Side-chain swaps in a minibinder against a halobacterial DUF86 protein

The binder covers a largely helical surface of a DUF86 domain-containing protein from Halobacteria, where hydrophobic patches lie among charged side chains. It is a 66-residue minibinder with two helices.

Target sequence: MVDEDVVVDRLELINQYSNECKKMRNVSRDEYLEDIVLQRAVERSLMNAIQSCIDLASHIRANENLGTAETSREEIEALVEADIIATETGAKLAEAVGFRNHLAHRYGDVDHDLVYDVLQDDLEWIDRFQQEIATWFRAR

Starting binder: MTEKEQHEATALELMGRFYGTTRSLEDLADQLTPEEAAVGQREMAEVDREFSQLFDDYLAFLFANR

A model of the two together, with the target as the first chain:
Amino acid sequence: MVDEDVVVDRLELINQYSNECKKMRNVSRDEYLEDIVLQRAVERSLMNAIQSCIDLASHIRANENLGTAETSREEIEALVEADIIATETGAKLAEAVGFRNHLAHRYGDVDHDLVYDVLQDDLEWIDRFQQEIATWFRAR
Amino acid sequence: MTEKEQHEATALELMGRFYGTTRSLEDLADQLTPEEAAVGQREMAEVDREFSQLFDDYLAFLFANR
Repeated sequence: MVDEDVVVDRLELINQYSNECKKMRNVSRDEYLEDIVLQRAVERSLMNAIQSCIDLASHIRANENLGTAETSREEIEALVEADIIATETGAKLAEAVGFRNHLAHRYGDVDHDLVYDVLQDDLEWIDRFQQEIATWFRAR
Repeated sequence: MTEKEQHEATALELMGRFYGTTRSLEDLADQLTPEEAAVGQREMAEVDREFSQLFDDYLAFLFANR
């Protein structure tokens, strides 16, 4: 059975990293492109936010006996099939896994304009993921 | 070094550790013993704590100087 302390701790981690990203939105593209500390902080916070979502999905799948998973996509699919997260939220998380893997394999040698666009325009799914997990957990 | 240069040096060091540890844990997963994976996960946790501190310090520095 899923452990309340683990779910709460993981949601807090997701919230921490998401809030770090949101704090950095108040800079212009030019400032971001010229500031290596901001670039590195954003890359790390995005990767950790996405990974924390995957880790929580994996915990829930395993402890709610929703089947096995070999990949992050299978972890996400299990939660969608169990109606724990919405299909759209699952699709966004799957896209984010691809983005996170791209960052991880480029070792910081990435298109910083793309990362800036993600930072500014593509984080709302994290809030939805957290809300959907919290709603499911309270209703169990 | 200036305060900005200190933050930059720290960020570069932490990112090297972050990406290096990520690569070890993910690209070499089949080759790691559980003990080696645990070492990598502890290193990632340490890097994460140091990044959080850098981030708080740098935002305070950045906005204090605007």

All structures and changes in binding described here are predicted, and none is measured. Each design is built on and compared with the working design, the best so far. Swapped residues are always the binder's.

1. In silico, Phe51 to Gly should raise affinity greatly. In helix 2, Phe51 rests against target Arg44, which glycine only grazes. Binder Met15 now reaches that arginine and binder Lys4 pairs with target Asp35, while binder Phe55 leaves target Glu20, Lys23 and Met24. Removing the ring may let this interface settle differently. The swap is kept.

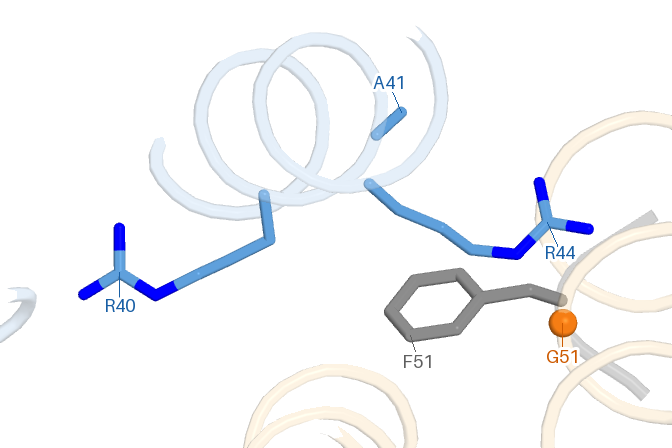
Phe51 to Gly, with the old side chain gray, the new residue orange, and target Arg40, Ala41 and Arg44 blue. Dashes in these pictures mark polar contacts in a single prediction; the discussion ignores those that don't recur across predictions.

2. The swaps are Tyr19 to Gln and Gln31 to Glu, both in helix 1, and the predicted hold is far looser. Tyr19 hydrogen-bonds to target Glu43 and lies against Met47 and Ala104, whereas Gln31 has no lasting contact. The lost ring is the likelier cause, but the swaps are not separated and the variant cannot be placed reliably. Neither is kept.

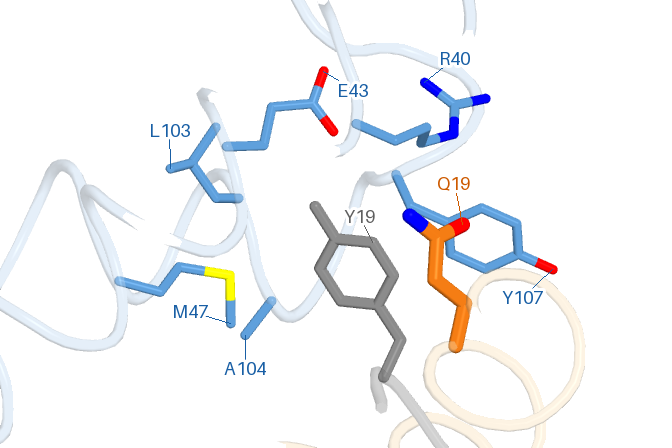
Tyr19 to Gln, near target Glu43, Met47, Ala104 and Tyr107.

3. Versus the working design, Arg23 to Phe with Asp48 to Asn is predicted to bind better. Phe23, in helix 1, gives up a hydrogen bond to the target's Ala104 backbone. Binder Asn48, in helix 2, hydrogen-bonds to target Arg44 and Asn48, but lacks aspartate's salt bridge and its bond to target Tyr17. New links elsewhere, including binder Asp56 to target Lys23, may compensate. Both swaps carry forward.

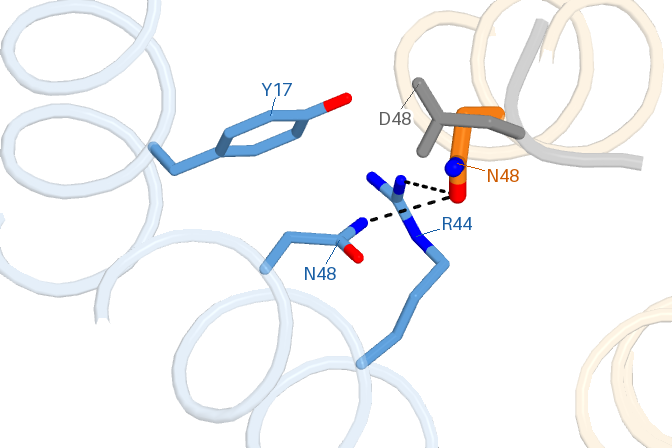
Asp48 to Asn, beside target Tyr17, Arg44 and Asn48.

4. With Met15 to Ser and Phe55 to Ile, the modelled binder is likely tighter than the working design. Ser15, in helix 1, stays against target Arg40 and adds a hydrogen bond to it. Ile55, in helix 2, keeps target Ala41 and trades Val37 for Glu20 and Met24. Either the hydroxyl or the compact branched side chain could explain the gain. Both join the working design.

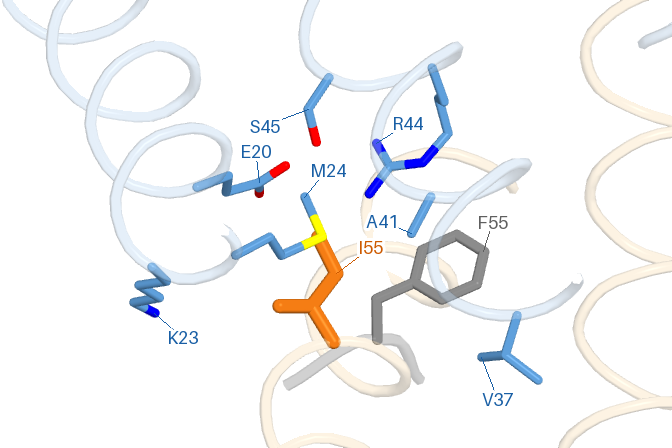
Phe55 to Ile, among target Glu20, Met24, Val37 and Ala41.

5. After Lys4 to Leu and Leu59 to Tyr, computed affinity is roughly maintained. Leu4, early in helix 1, loses a faint contact with target Asp35. Tyr59, in helix 2, keeps target Lys23 and Met24 and adds Leu38, but binder Asp27 and Arg66 lose their polar links, perhaps offsetting that. The working design stands.

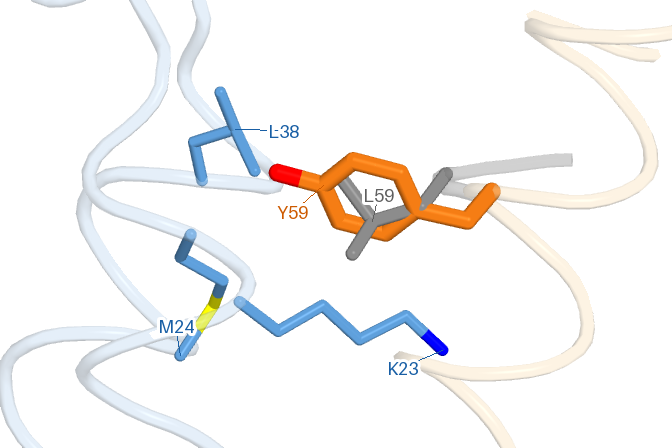
Leu59 to Tyr, beside target Lys23, Met24 and Leu38.

6. In silico, Arg66 to Lys should hardly alter affinity. This terminal loop arginine forms a salt bridge with target Glu31 and a hydrogen bond to the Asn26 backbone. Lysine only brushes both, suggesting that these bonds add little. Arg66 stays.

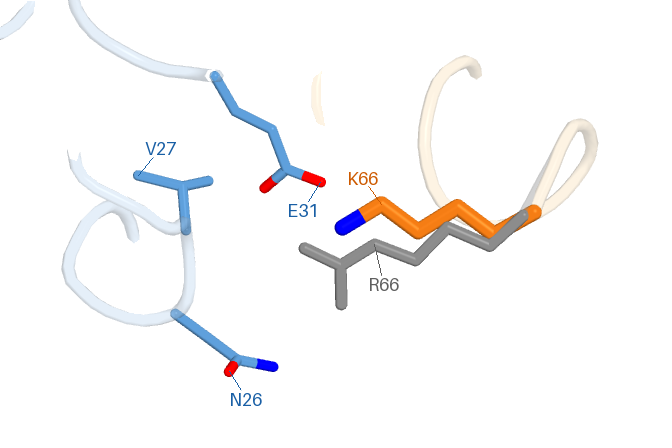
Arg66 to Lys, near target Asn26, Val27 and Glu31.

7. The swaps are Gln31 to Glu and Gly51 to Met, and the predicted hold is about the same. Position 31 remains out of steady contact. Met51 replaces glycine's backbone hydrogen bond to target Arg44 with side-chain packing, so there appears to be room here. Neither is kept.

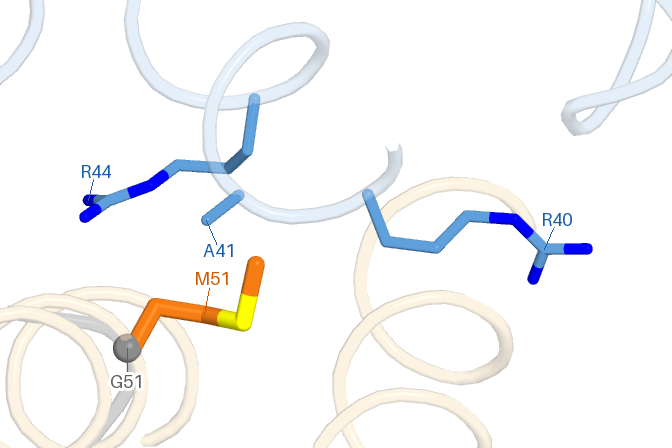
Gly51 to Met, beside target Arg40, Ala41 and Arg44.

8. Versus the working design, Phe18 to Val with Ile55 to Tyr is predicted to bind far worse. Phe18, in helix 1, covers target Arg44, Met47 and Asn48, while Ile55 fits against Glu20, Met24 and Ala41. Valine may leave a gap or tyrosine may crowd its site, but no dependable structure emerges to decide. Both are dropped.

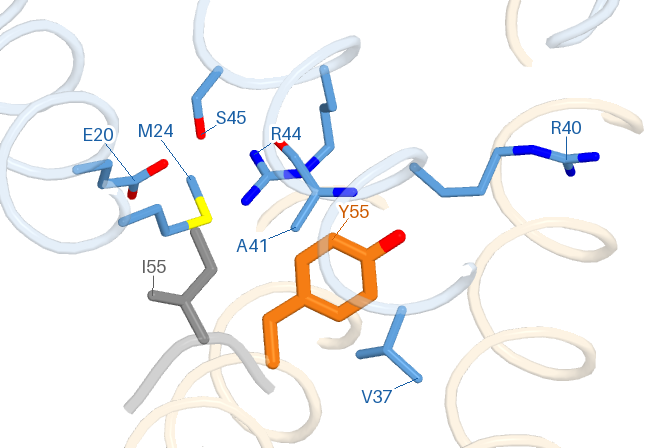
Ile55 to Tyr, laid onto the earlier design's pose, near target Glu20, Met24 and Ala41.

9. With Asp27 to Glu and Leu59 to Tyr, modelled binding is likely on par with the working design. Glu27, in helix 1, preserves the hydrogen bond to target His105. Tyr59 again adds target Leu38 while binder Arg66 loses its links. Neither carries forward.

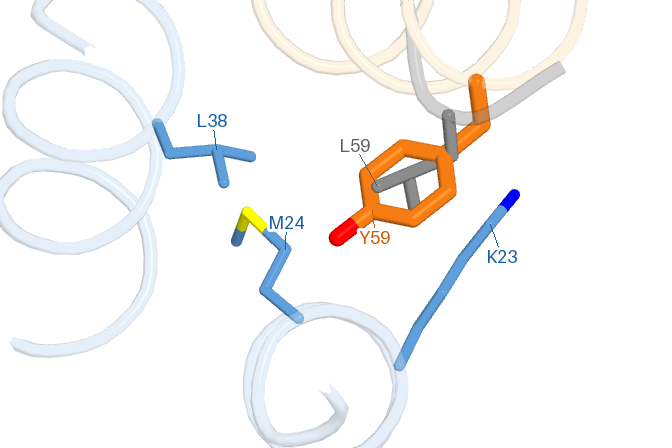
Leu59 to Tyr, with target Lys23, Met24 and Leu38.

10. After Glu8 to Leu, computed affinity is much worse. Glu8, in helix 1, lies across target Ile36 and Val37, but leucine meets only Val37. The binder shifts, with its Leu12 leaving target Ile36 and its Tyr19 leaving target Ala104 and Tyr107. Glutamate may help seat the helix, even though its partners are hydrophobic. Glu8 stays.

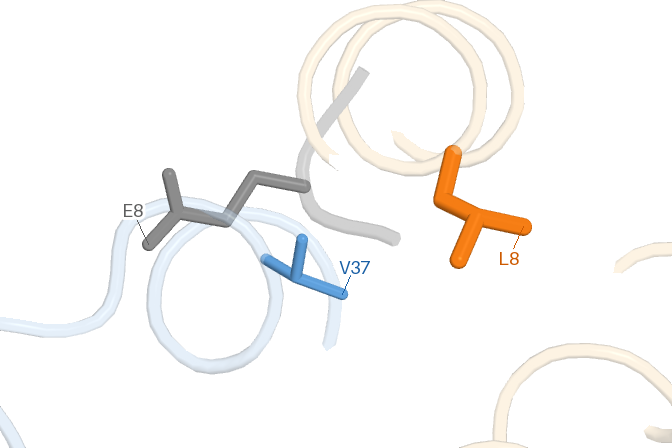
Glu8 to Leu beside target Val37, with the old binder laid onto the new pose.

11. In silico, Asp27 to Ser with Leu62 to Tyr should leave affinity about level. Ser27 loses the bond to target His105. Late in helix 2, where leucine only skims the target, Tyr62 leans on target Val27 and hydrogen-bonds to Glu31. These effects may cancel or simply be small. Neither swap is kept.

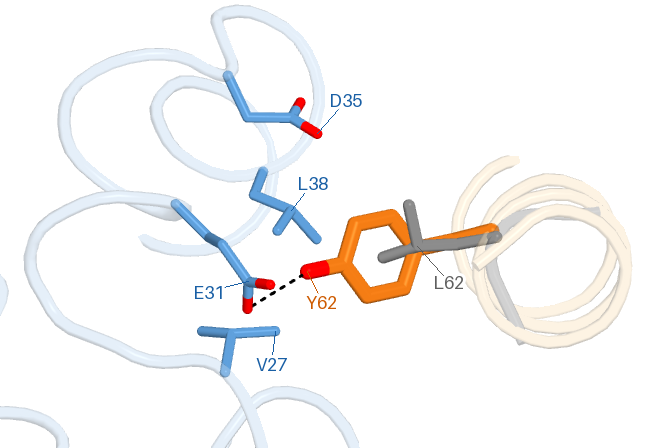
Leu62 to Tyr, near target Val27, Glu31, Asp35 and Leu38.

12. The swaps are Ser15 to Trp and Tyr58 to Trp, and the predicted hold is looser. Trp15 touches target Arg40 without serine's hydrogen bond. Trp58, in helix 2, retains target Asp35 and Val37 but loses Leu38. Either bulky ring could be responsible, and both are dropped.

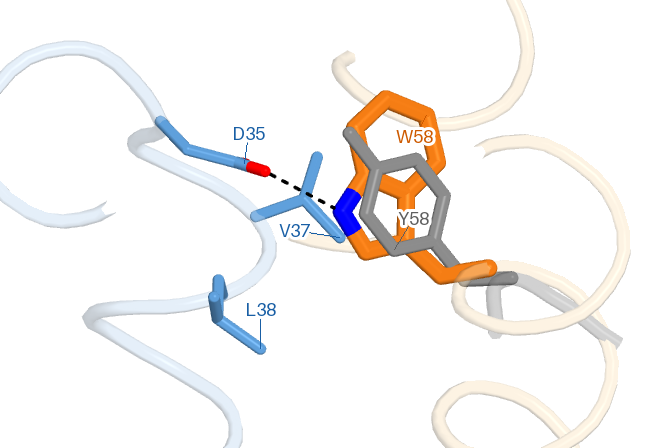
Tyr58 to Trp, beside target Asp35, Val37 and Leu38.

13. Versus the working design, His7 to Ala with Phe63 to Glu is predicted to bind about equally well. Position 7, in helix 1, grazes target Val37 either way, and position 63, in helix 2, loses a marginal contact with target Asn26. Both seem peripheral. The working design stands.

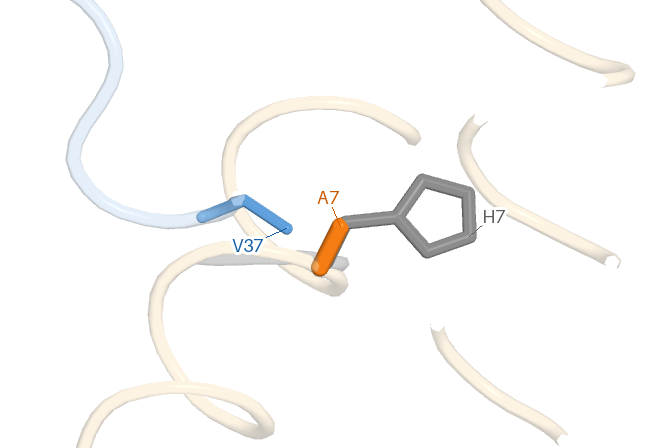
His7 to Ala, near target Val37.

14. With Phe23 to Tyr and Leu62 to Lys, modelled binding is likely comparable to the working design's. Either ring at 23 scarcely reaches target Tyr107. Lys62 meets target Leu38 and forms a salt bridge with Asp35, perhaps too exposed to water to help. Neither is kept.

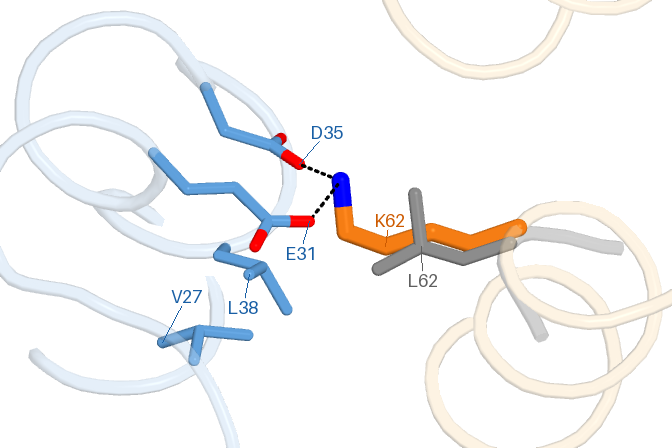
Leu62 to Lys, near target Asp35 and Leu38.

15. After Ser52 to Asp and Phe63 to Tyr, both in helix 2, computed affinity is essentially maintained. Ser52 hydrogen-bonds to target Glu20. Aspartate instead bonds to target Gln16 and pairs with Arg44, but repulsion from Glu20 may cancel the benefit. Tyr63 finds no stable partner. Neither carries forward.

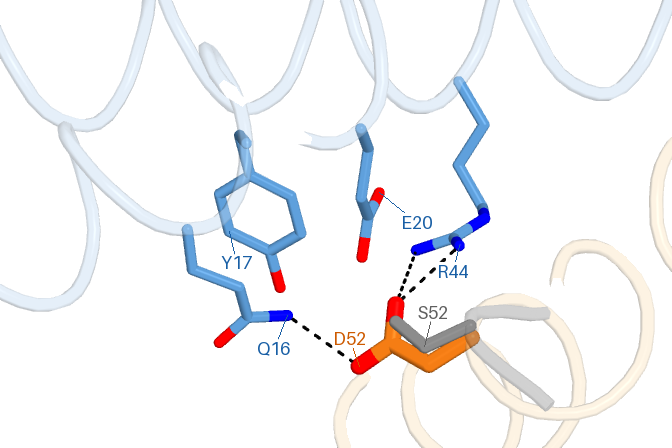
Ser52 to Asp, among target Gln16, Tyr17, Glu20 and Arg44.

16. In silico, Leu12 to Asn with Gly51 to Glu should lower affinity. Polar Asn12, in helix 1, largely loses leucine's contact with target Ile36. Glu51 forms a salt bridge with target Arg44, which loses its hydrogen bond to binder Asn48. Either lost packing or rearrangement around the arginine may be the cost. Both are dropped.

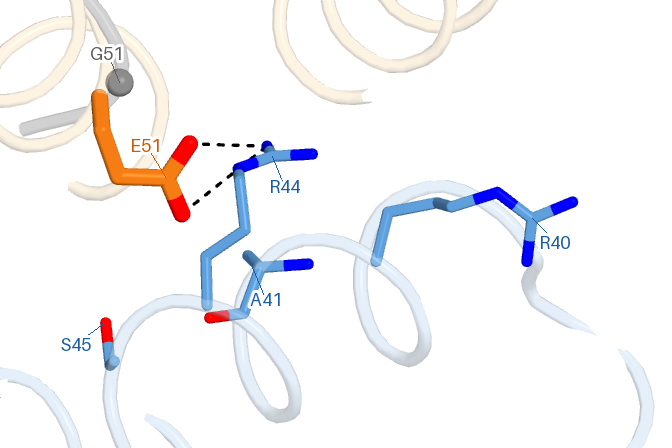
Gly51 to Glu, beside target Arg40, Ala41, Arg44 and Ser45.

17. The swaps are Leu62 to Phe and Phe63 to Met, and the predicted hold is much the same. Phe62 makes fuller contact than leucine, reaching target Val27, Glu31 and Leu38, while position 63 still only brushes Asn26. Extra packing at this edge seems to earn little. Neither is kept.

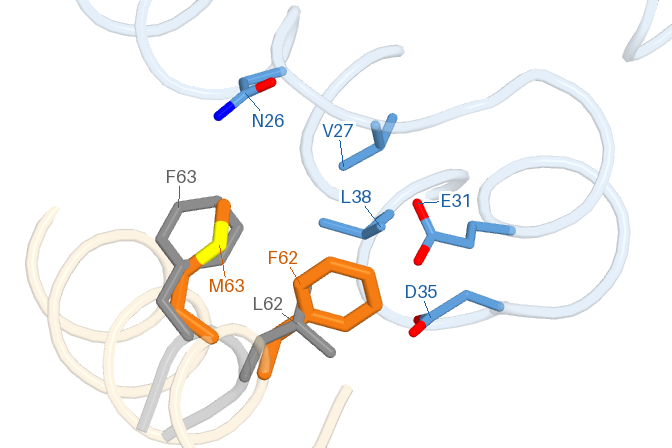
Leu62 to Phe and Phe63 to Met, near target Asn26, Val27, Glu31 and Leu38.

18. Versus the working design, Glu26 to Asp with Phe63 to Leu is predicted to bind about as well. The shorter acid in helix 1 still pairs with target Arg100, which may be all this site requires. Leu63 loses a slight contact with target Asn26. The working design stands.

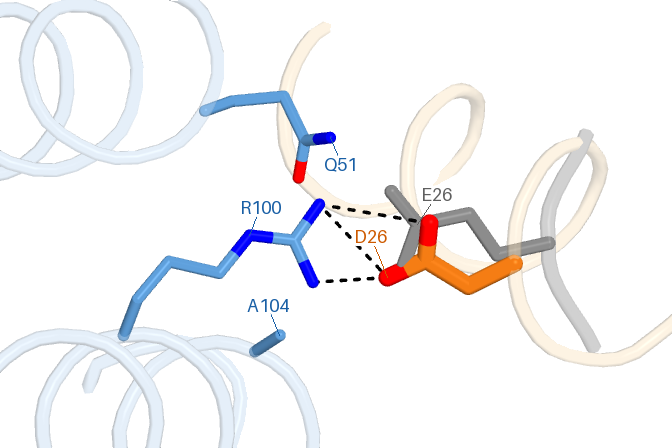
Glu26 to Asp, near target Gln51, Arg100 and Ala104.

19. With Gly40 to Leu and Gly51 to Phe, both in helix 2, modelled binding is likely on par with the working design. Position 40 has no lasting contact either way. Phe51 exchanges the backbone hydrogen bond for packing against target Arg40, Ala41 and Arg44. The ring's cost in the starting binder therefore seems to depend on the surrounding sequence, though the contacts do not show how. Neither swap is kept.

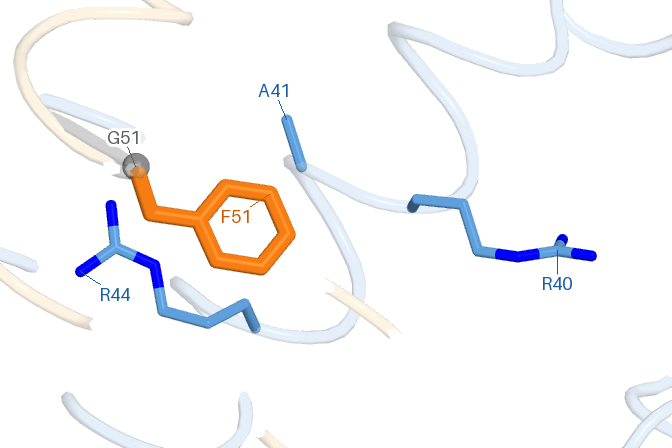
Gly51 to Phe, beside target Arg40, Ala41 and Arg44.

The best overall is design 4, which is predicted to bind far better than the start and has a confidently modelled interface. It carries Met15 to Ser, Arg23 to Phe, Asp48 to Asn, Phe51 to Gly and Phe55 to Ile.

Final binder: MTEKEQHEATALELSGRFYGTTFSLEDLADQLTPEEAAVGQREMAEVNREGSQLIDDYLAFLFANR

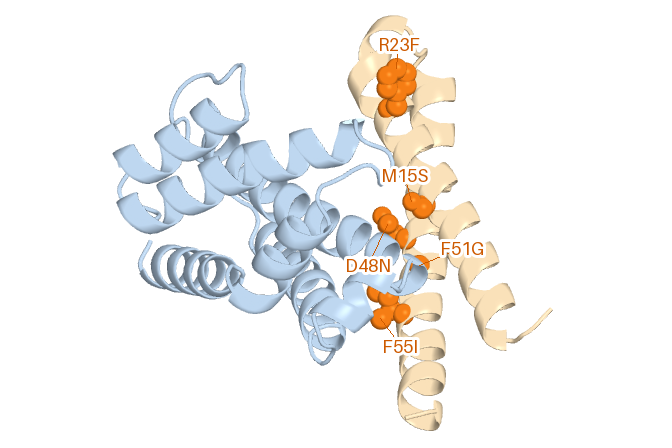
The whole final complex, with the target pale blue, the binder pale orange, and side chains that differ from the start as orange spheres.

On binder helix 1, the predictions favor Glu8 and a hydrophobic Leu12 at the target's Ile36 and Val37 patch, and a small hydrogen-bonding Ser15 beside target Arg40. They also favor aromatic Phe18 and Tyr19 around target Met47, with the tyrosine bonding to Glu43. Either acid at binder position 26 serves target Arg100.

On helix 2, they favor a neutral polar Asn48 at target Arg44, a compact hydrophobic Ile55 near target Met24, and Tyr58 across target Asp35, Val37 and Leu38. Glycine suits binder position 51, although methionine and phenylalanine are tolerated in later designs. Most of these preferences rest on paired swaps, so individual contributions remain uncertain.

The predictions argue against leucine at binder position 8 and, less directly, against removing the rings at 18 and 19 or using Asn12, Trp15, Glu51, Tyr55 or Trp58. Adding contacts at binder positions 59 and 62, or varying 63 and 66, brings no clear predicted gain.